A lysine in a loop gave this site its most distinctive feature: a positive charge beside a proline, a serine and an isoleucine. The target was the histidine triad nucleotide-binding protein from a Clostridiaceae bacterium, and the binder was a 70-residue minibinder. Every structure and every binding outcome in these notes was computed, and none was confirmed by experiment.

Target sequence: MKTKEDCIFCKISSGDIPSKFVWSNEDVIAFHDMNPQAPVHVLLVPRHHSDNILDLAAEEEGRQVFSQLLAAVPRVADALGVSESGFRLIINTGKGGGQSVMHLHIHLVAGEGLSESIV

Starting binder sequence: SPLVSREAFLEYADELSDLFERNGLKVSGDPRDAVGASDGVTFREAAAAMALFGFDEDSARRHFEMVLRR

Backbone model:
Amino acid sequence: MKTKEDCIFCKISSGDIPSKFVWSNEDVIAFHDMNPQAPVHVLLVPRHHSDNILDLAAEEEGRQVFSQLLAAVPRVADALGVSESGFRLIINTGKGGGQSVMHLHIHLVAGEGLSESIV
Amino acid sequence: SPLVSREAFLEYADELSDLFERNGLKVSGDPRDAVGASDGVTFREAAAAMALFGFDEDSARRHFEMVLRR
């Protein structure tokens, strides 16, 4: 498992920075975004560090790590009670894509006020 | 209820603020405004400061306990 010393998500994953998990296993953590943009705003974060989806896709283990994220989605959605009502998954890539923390993560957003507009 | 040192708590909060900034995250206020001038910081004050980082009360207690051990 790859980690990066100055990465806040790596520190949250290890417990060096305490945070409450909505759900977690050996490979993935899920926790509420610290600055939520929707009534439900949770991050799904692989414990494996890569800066973004492009870097992960270039790694030999990248498909396995992304498969672990996929498997976590229904568990996190169930824990949040949004499986039936629906949610949106967003992966931001790079500064131009709105990525602030350089550790691959999926935003799960849900709740009243989500529109069909992407932006 | 135990108190943490004001100096130790603000040092921890400064370290956390620096980490947030290096990771492109925003803090919604100044932790110094959430604590009083007294040398000791209560859990209530610490939780208010940790909320500026987006931590809930359960997480704030763990942060408080980490500072107590310093």

The lysine was target Lys20, and its neighbors were Ile17, Pro18 and Ser19. The rest of the site comprised Ile8 and Lys11 on a helix, with Asp6, Cys7, Asp16, Met34, Asn35, Ser100 and Val101 in loops.

In the starting model, binder helix 1 placed Leu19 against Ile8, Lys11 and Ile17, and Phe20 against Ile8 and Met34. Arg22 formed a salt bridge with Asp6, while Asn23 hydrogen-bonded to the backbone of Asp6 and Ile8. Leu25, in a loop, covered Ile8 and Val101. Phe55, in another loop, met Ile17 and Met34, with Asp56 beside it against Lys20. On helix 3, Asp58 paired with Lys20, Ser59 hydrogen-bonded to that lysine's backbone, and Arg62, His63 and Met66 lay along Pro18. This design was the first parent.

## Candidate 1: position 59

Scored Ser59→Leu. Verdict: a predicted gain, and the variant became the parent. Ser59, on helix 3, had hydrogen-bonded to the backbone of target Lys20. Leu59 gave that up and instead lay against Pro18, Ser19 and Lys20. Nearby, binder Asp56 gained a salt bridge with Lys20, while Phe55 lost its contact with Ile17. The added hydrophobic surface may have outweighed the lost hydrogen bond.

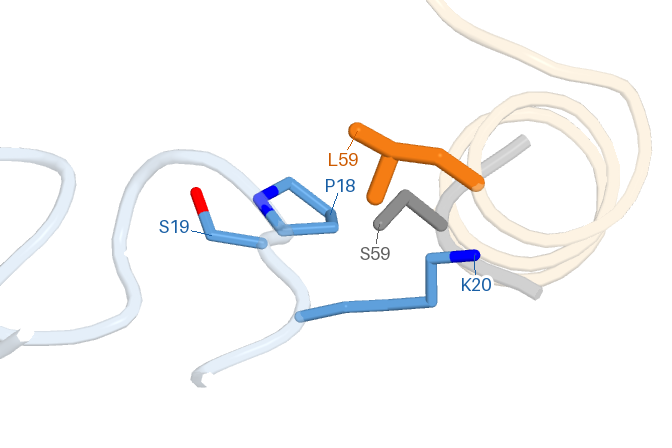
Ser59→Leu, with the old side chain in gray, the new one in orange and target residues Pro18, Ser19 and Lys20 in blue. These views use one predicted model apiece and draw its polar contacts as dashes; the text goes by what most predictions agree on, which may be fewer bonds.

## Candidate 2: positions 16, 58 and 63

It was binding to the target that was assessed for the Leu16→Tyr, Asp58→Trp, His63→Phe variant; it was predicted to bind far less strongly than the parent, which stayed in place. Leu16 had made only slight contact with target Ile17. Asp58 had held a salt bridge with Lys20, and His63 had hydrogen-bonded to the backbone of Pro18. The model found no reliable placement for the variant, so its new contacts could not be read. Losing the negative charge opposite Lys20 was a plausible contributor, though the three mutations were not separated.

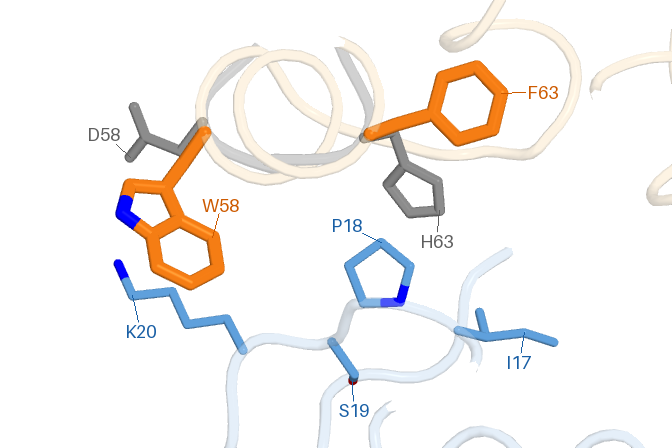
Asp58→Trp and His63→Phe, shown with target residues Ile17, Pro18, Ser19 and Lys20.

## Candidate 3: position 4

Variant Val4→Ala → predicted affinity parity; the parent was kept. Val4 sat in a loop with no steady contact to the target, and Ala4 had none either. Elsewhere, binder Arg62 gained a contact with Pro18 while His63 lost its hydrogen bond to that residue's backbone. Trimming a side chain that did not touch the target would be expected to matter little.

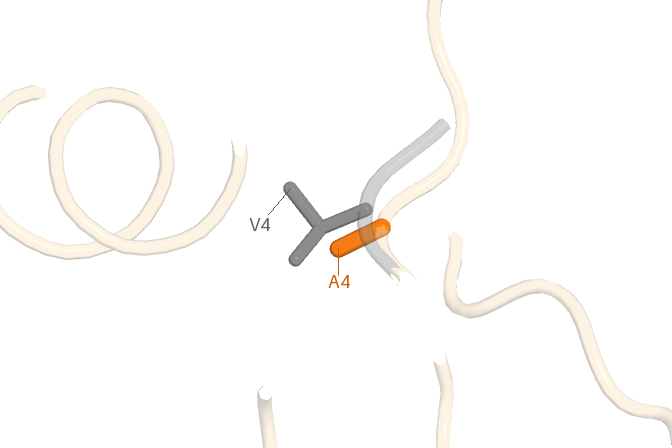
Val4→Ala, with no target residue close enough to be drawn.

## Candidate 4: positions 12, 20, 58 and 66

Scored Tyr12→Lys, Phe20→Leu, Asp58→Glu, Met66→Trp. Verdict: a large predicted loss, and the parent was unchanged. On helix 1, Tyr12 had grazed target Pro18, and Phe20 had covered Ile8 and Met34. On helix 3, Asp58 had paired with Lys20, and Met66 had rested on Pro18. No dependable complex emerged from the model. Glu58 preserved the negative charge, so charge loss there cannot be the explanation; removing the aromatic ring at position 20 may have hurt, but the bundle leaves this open.

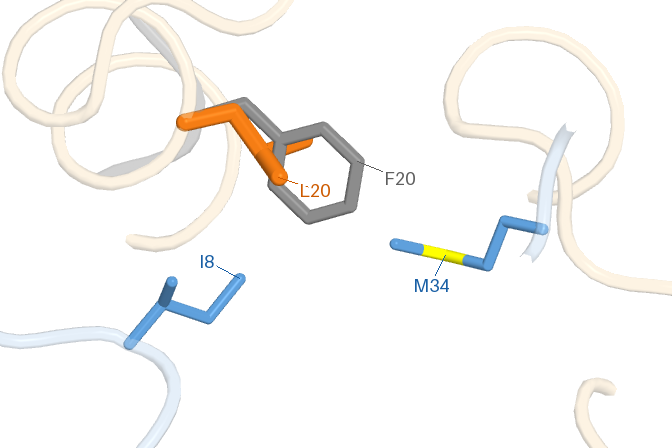
Phe20→Leu, shown with target residues Ile8 and Met34.

## Candidate 5: positions 23, 54 and 59

It was binding to the target that was assessed for the Asn23→Trp, Gly54→Val, Leu59→Glu variant; its binding was predicted to be far weaker than the parent's, and the parent carried on. Asn23, near the end of helix 1, had hydrogen-bonded to the backbone of target Asp6 and Ile8 and touched Cys7. Gly54 had come only marginally near Met34, and Leu59 had covered Pro18, Ser19 and Lys20. The variant's pose was too uncertain to interpret. Replacing a small polar amide with a bulky indole was a likely problem, but not an isolated one.

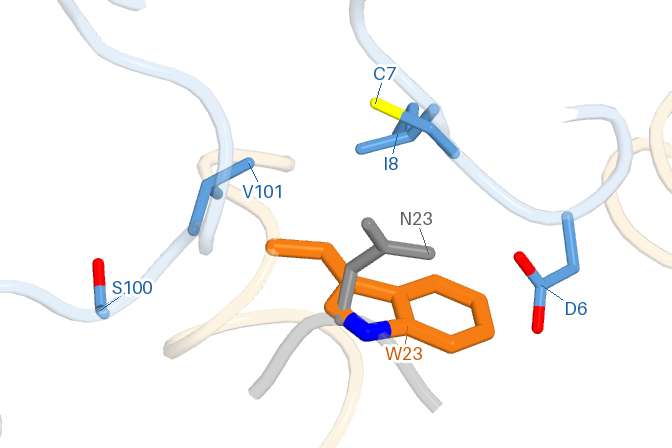
Asn23→Trp, shown with target residues Asp6, Cys7, Ile8, Ser100 and Val101.

## Candidate 6: positions 19, 25, 53 and 59

Variant Leu19→Phe, Leu25→Val, Phe53→Ala, Leu59→Gln → predicted affinity loss, a large one; the parent remained. Leu19 had touched target Asp6, Ile8, Lys11 and Ile17, and Leu25 had covered Ile8 and Val101. Phe53, on helix 2, had only brushed Met34, whereas Leu59 had lain against Pro18, Ser19 and Lys20. The model could not place the variant with confidence. Changes in hydrophobic size at several positions may have disturbed the fit, but their separate effects are unknown.

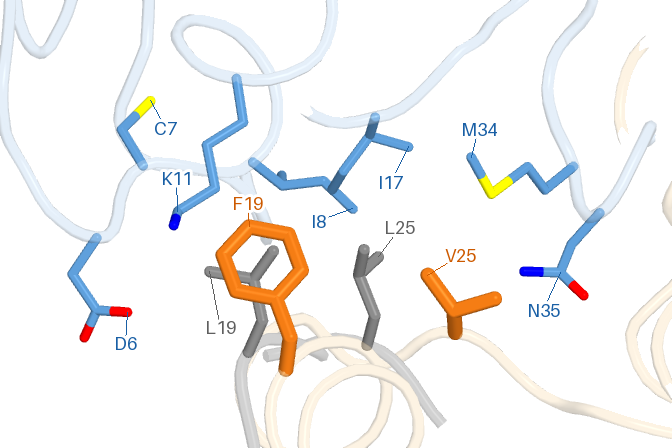
Leu19→Phe and Leu25→Val, shown with target residues Asp6, Cys7, Ile8, Lys11, Ile17, Met34 and Asn35.

## Candidate 7: positions 17, 62 and 66

Scored Ser17→Glu, Arg62→Leu, Met66→Ala. Verdict: a predicted gain; all three mutations passed into the new parent. Position 17, on helix 1, had no steady target contact before or after. On helix 3, Arg62 had hydrogen-bonded to the backbone of target Ser19 and touched Lys20; Leu62 made only slight contacts with Pro18, Ser19 and Lys20. Ala66 likewise kept little of Met66's contact with Pro18, and Leu59 lost its contacts with Pro18 and Lys20. The contacts therefore do not explain the gain, although removing a positive charge near Lys20 may have eased repulsion.

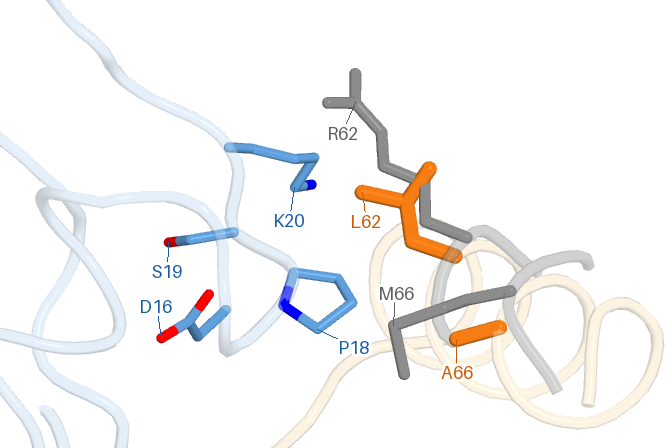
Arg62→Leu and Met66→Ala, shown with target residues Asp16, Pro18, Ser19 and Lys20.

## Candidate 8: positions 12, 16, 20 and 22

It was binding to the target that was assessed for the Tyr12→Ser, Leu16→Met, Phe20→Leu, Arg22→Glu variant; a much weaker complex than the parent's was predicted, so the parent stayed. All four positions lay on helix 1. Tyr12 and Leu16 had made marginal contacts with target Pro18 and Ile17, while Phe20 had covered Ile8 and Met34. Arg22 had held a salt bridge with Asp6. The variant's arrangement was not resolved reliably. Glu22 would put a negative charge where a positive one had faced Asp6, a likely but unisolated cause.

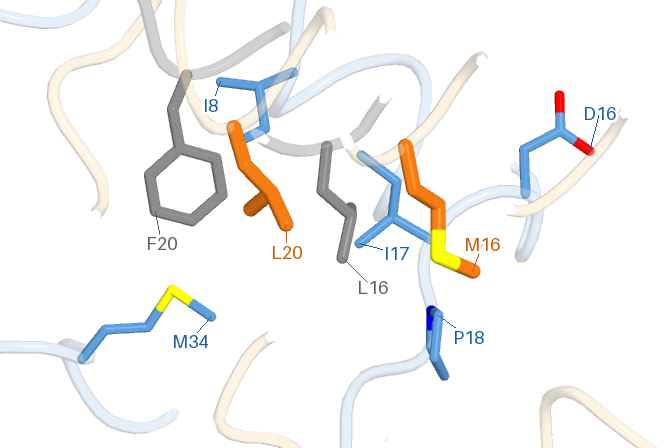
Phe20→Leu and Leu16→Met, shown with target residues Ile8, Asp16, Ile17, Pro18 and Met34.

## Candidate 9: positions 3, 26 and 49

Variant Leu3→Arg, Lys26→Pro, Ala49→Val → predicted affinity parity, with no change of parent. Positions 3, in a loop, and 49, on helix 2, had no steady target contact before or after. Lys26, in the loop after helix 1, had none either; Pro26 came just within reach of target Asn35. With so little altered at the interface, parity was unsurprising.

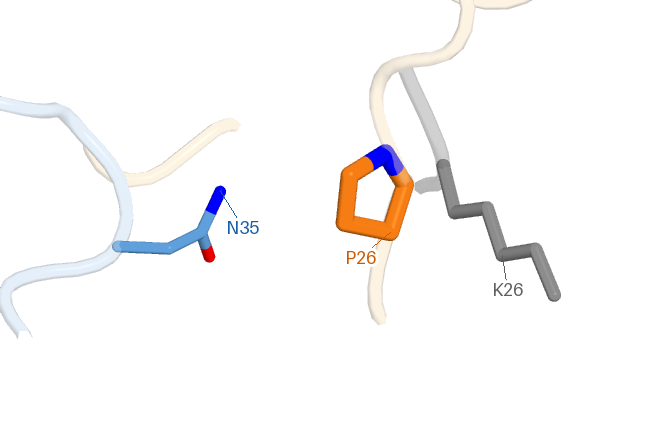
Lys26→Pro, shown with target residue Asn35.

## Candidate 10: positions 22, 24, 25 and 63

Scored Arg22→Tyr, Gly24→Ser, Leu25→Ser, His63→Ile. Verdict: a large predicted loss, leaving the parent as it was. Arg22 had paired with target Asp6, and Gly24 had come close to Ser100 without firm contact. Leu25 had covered Ile8 and Val101, while His63 had hydrogen-bonded to the backbone of Pro18. The new contacts could not be trusted. The mutations removed a positive charge near Asp6 and a hydrophobic side chain near Ile8, and either may have contributed.

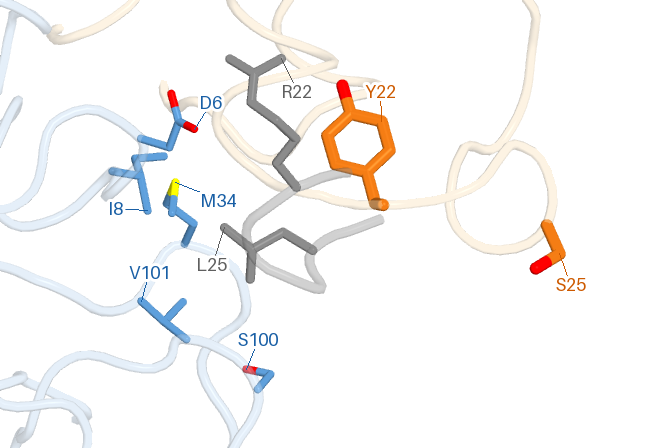
Leu25→Ser and Arg22→Tyr, with the variant laid onto the earlier design's pose and target residues Asp6, Ile8, Met34, Ser100 and Val101 drawn.

## Candidate 11: position 55

It was binding to the target that was assessed for the Phe55→Trp variant; it was predicted to bind about as strongly as the parent, which was retained. Phe55, in the loop before helix 3, had rested on target Met34. Trp55 kept that contact and added Ile17. Leu59 and Leu62 also gained contacts with Lys20 and Pro18 respectively, but His63 lost its hydrogen bond to the Pro18 backbone. Both aromatic side chains seemed to suit this hydrophobic patch.

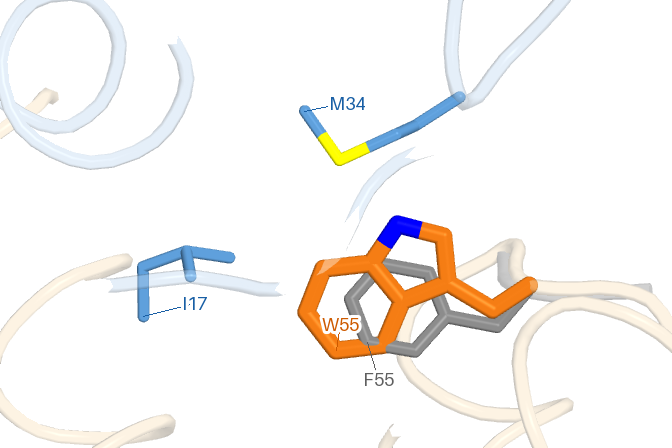
Phe55→Trp, shown with target residues Ile17 and Met34.

## Candidate 12: positions 22, 23 and 25

Variant Arg22→Gln, Asn23→Leu, Leu25→His → predicted affinity loss, again large; the parent held. Here the new contacts could be read. Arg22's salt bridge with target Asp6 gave way to hydrogen bonds from Gln22 to the backbone of Asp6 and Ile8. Asn23 had made hydrogen bonds to those same two backbones, but Leu23 touched Phe9 instead. Leu25 had covered Ile8 and Val101; His25 hydrogen-bonded to Asn35. The new polar contacts apparently did not make up for the lost charge pairing and hydrophobic cover.

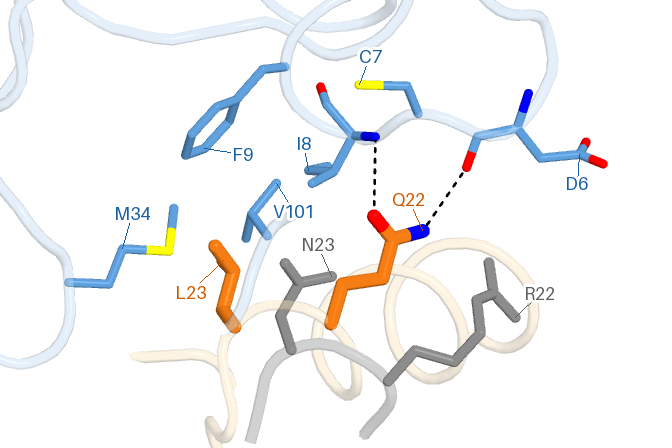
Asn23→Leu and Arg22→Gln, with the old binder laid onto the new pose and target residues Asp6, Cys7, Ile8, Phe9, Met34 and Val101 drawn.

## Candidate 13: position 66

Scored Ala66→Phe. Verdict: neutral, by prediction, and the parent was kept. Ala66, on helix 3, had made only slight contact with target Pro18, whereas Phe66 lay firmly against it. The larger hydrophobic surface brought no predicted benefit, and the contacts do not show why.

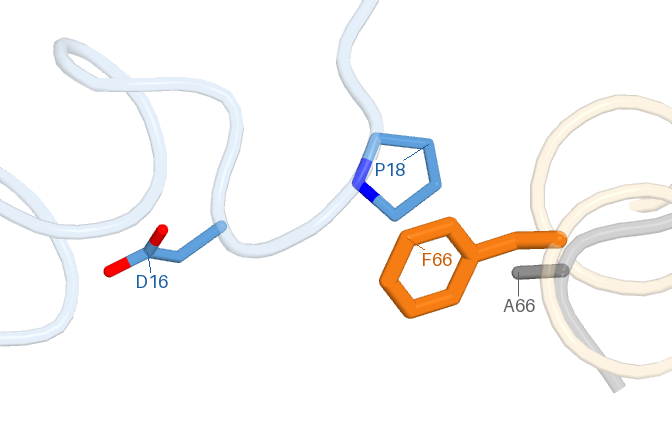
Ala66→Phe, shown with target residues Asp16 and Pro18.

## Candidate 14: positions 13, 26, 59 and 63

It was binding to the target that was assessed for the Ala13→Val, Lys26→Pro, Leu59→Ser, His63→Asn variant; the variant was predicted to bind more strongly than the parent and replaced it. Position 13, on helix 1, had no steady target contact in either version, and Pro26 again only neared target Asn35. Leu59 had touched Ser19; Ser59 restored the hydrogen bond to the Lys20 backbone. Asn63 kept His63's hydrogen bond to the Pro18 backbone. Leu16 and Phe55 gained contacts with Ile17, and Leu62 with Pro18, although Asp56 lost its salt bridge with Lys20. Small polar side chains at 59 and 63 may have suited the exposed backbone, but the four mutations were not separated.

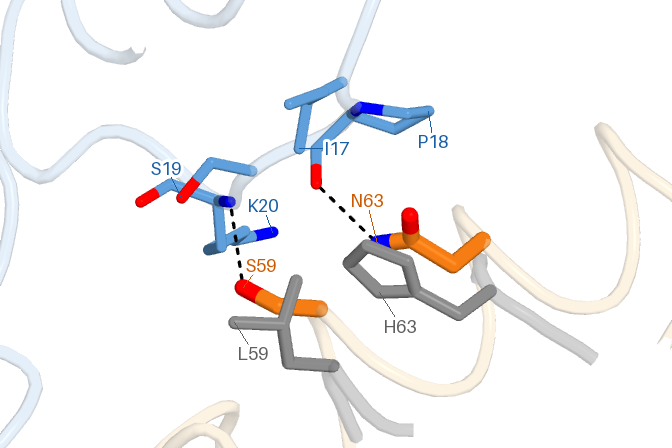
Leu59→Ser and His63→Asn, shown with target residues Ile17, Pro18, Ser19 and Lys20.

## Candidate 15: positions 19, 25 and 53

Variant Leu19→Ile, Leu25→Glu, Phe53→Glu → predicted affinity loss, a large one, and the parent stood. Leu19 had touched target Asp6, Ile8, Lys11 and Ile17. Leu25 had covered Ile8 and Val101, and Phe53 had barely reached Met34. The model gave no trustworthy placement. Glu25 would set a negative charge against hydrophobic residues, a plausible cause among three mutations.

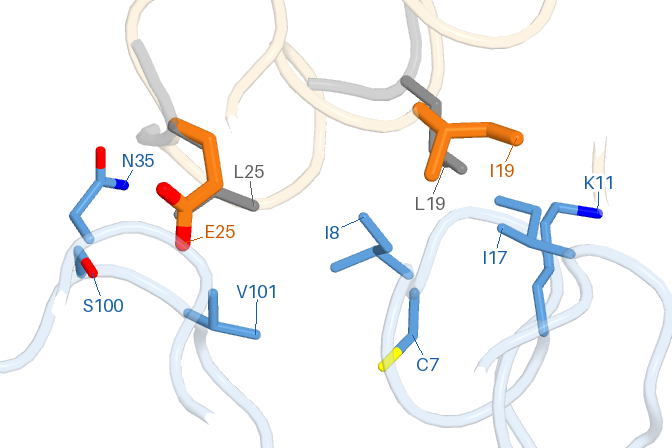
Leu19→Ile and Leu25→Glu, with the variant laid onto the earlier design's pose and target residues Cys7, Ile8, Lys11, Ile17, Asn35, Ser100 and Val101 drawn.

## Candidate 16: positions 53, 54 and 59

Scored Phe53→Tyr, Gly54→Arg, Ser59→Leu. Verdict: a large predicted loss; the parent was not replaced. Tyr53 made the same faint contact with target Met34 as Phe53. Arg54 gained a hydrogen bond to the Met34 backbone and also touched Asn35, where Gly54 had offered little. Leu59 exchanged the hydrogen bond to the Lys20 backbone for contact with Ser19, and Phe55 lost Ile17. The added contacts at 54 do not explain so large a loss, and its source remains unresolved.

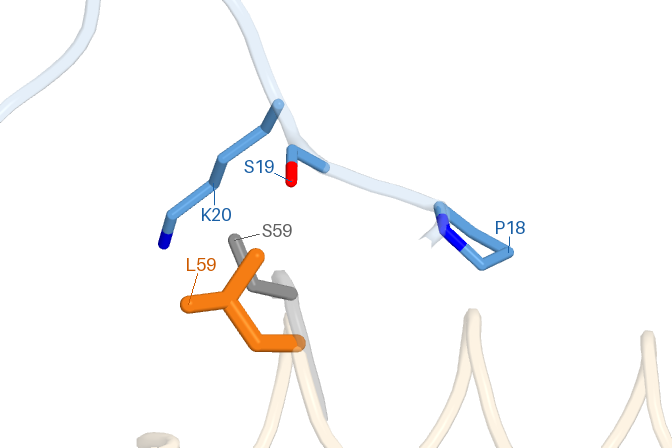
Ser59→Leu, shown with target residues Pro18, Ser19 and Lys20.

## The final design

The parent established by candidate 14 was the overall best, with far stronger predicted binding than the starting design. It differed from the start by Ala13→Val, Ser17→Glu, Lys26→Pro, Arg62→Leu, His63→Asn and Met66→Ala; position 59 was serine once more.

Final binder sequence: SPLVSREAFLEYVDELEDLFERNGLPVSGDPRDAVGASDGVTFREAAAAMALFGFDEDSARLNFEAVLRR

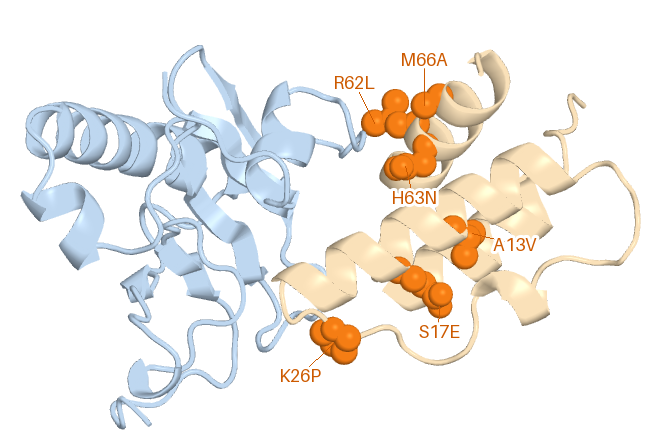
The whole final complex, with the target in pale blue, the binder in pale orange and the side chains that differ from the start as orange spheres.

## What this target wants from a binder

The predictions favored a hydrophobic core on helix 1 and its following loop. Leu19 served Ile8, Lys11 and Ile17, Phe20 served Ile8 and Met34, and Leu25 served Ile8 and Val101. Every candidate that changed one of these lost heavily, though always alongside other mutations. Polar or charged replacements at 25 looked especially unsuitable, and even valine appeared only in a losing bundle. At 55, a large aromatic was favored, with phenylalanine and tryptophan about equal.

Polar positions framed that core. Arg22 matched the negative charge of Asp6, and Asn23 reached the backbone of Asp6 and Ile8; replacements at either position occurred only in large predicted losses. Asp58 suited Lys20, but the failed bundle containing Glu58 suggests that charge alone may not be enough.

Along Pro18 and Ser19, the favored helix 3 combined Leu62, a small polar Asn63 and a small Ala66. Filling position 66 with phenylalanine added contact without predicted benefit. Position 59 depended on its surroundings: leucine helped in the starting design, while serine belonged to the best one. The predictions therefore favor keeping the charge pairs and the hydrophobic core, avoiding bulk or charge where small or hydrophobic side chains already fit, and retesting position 59 whenever its neighbors change.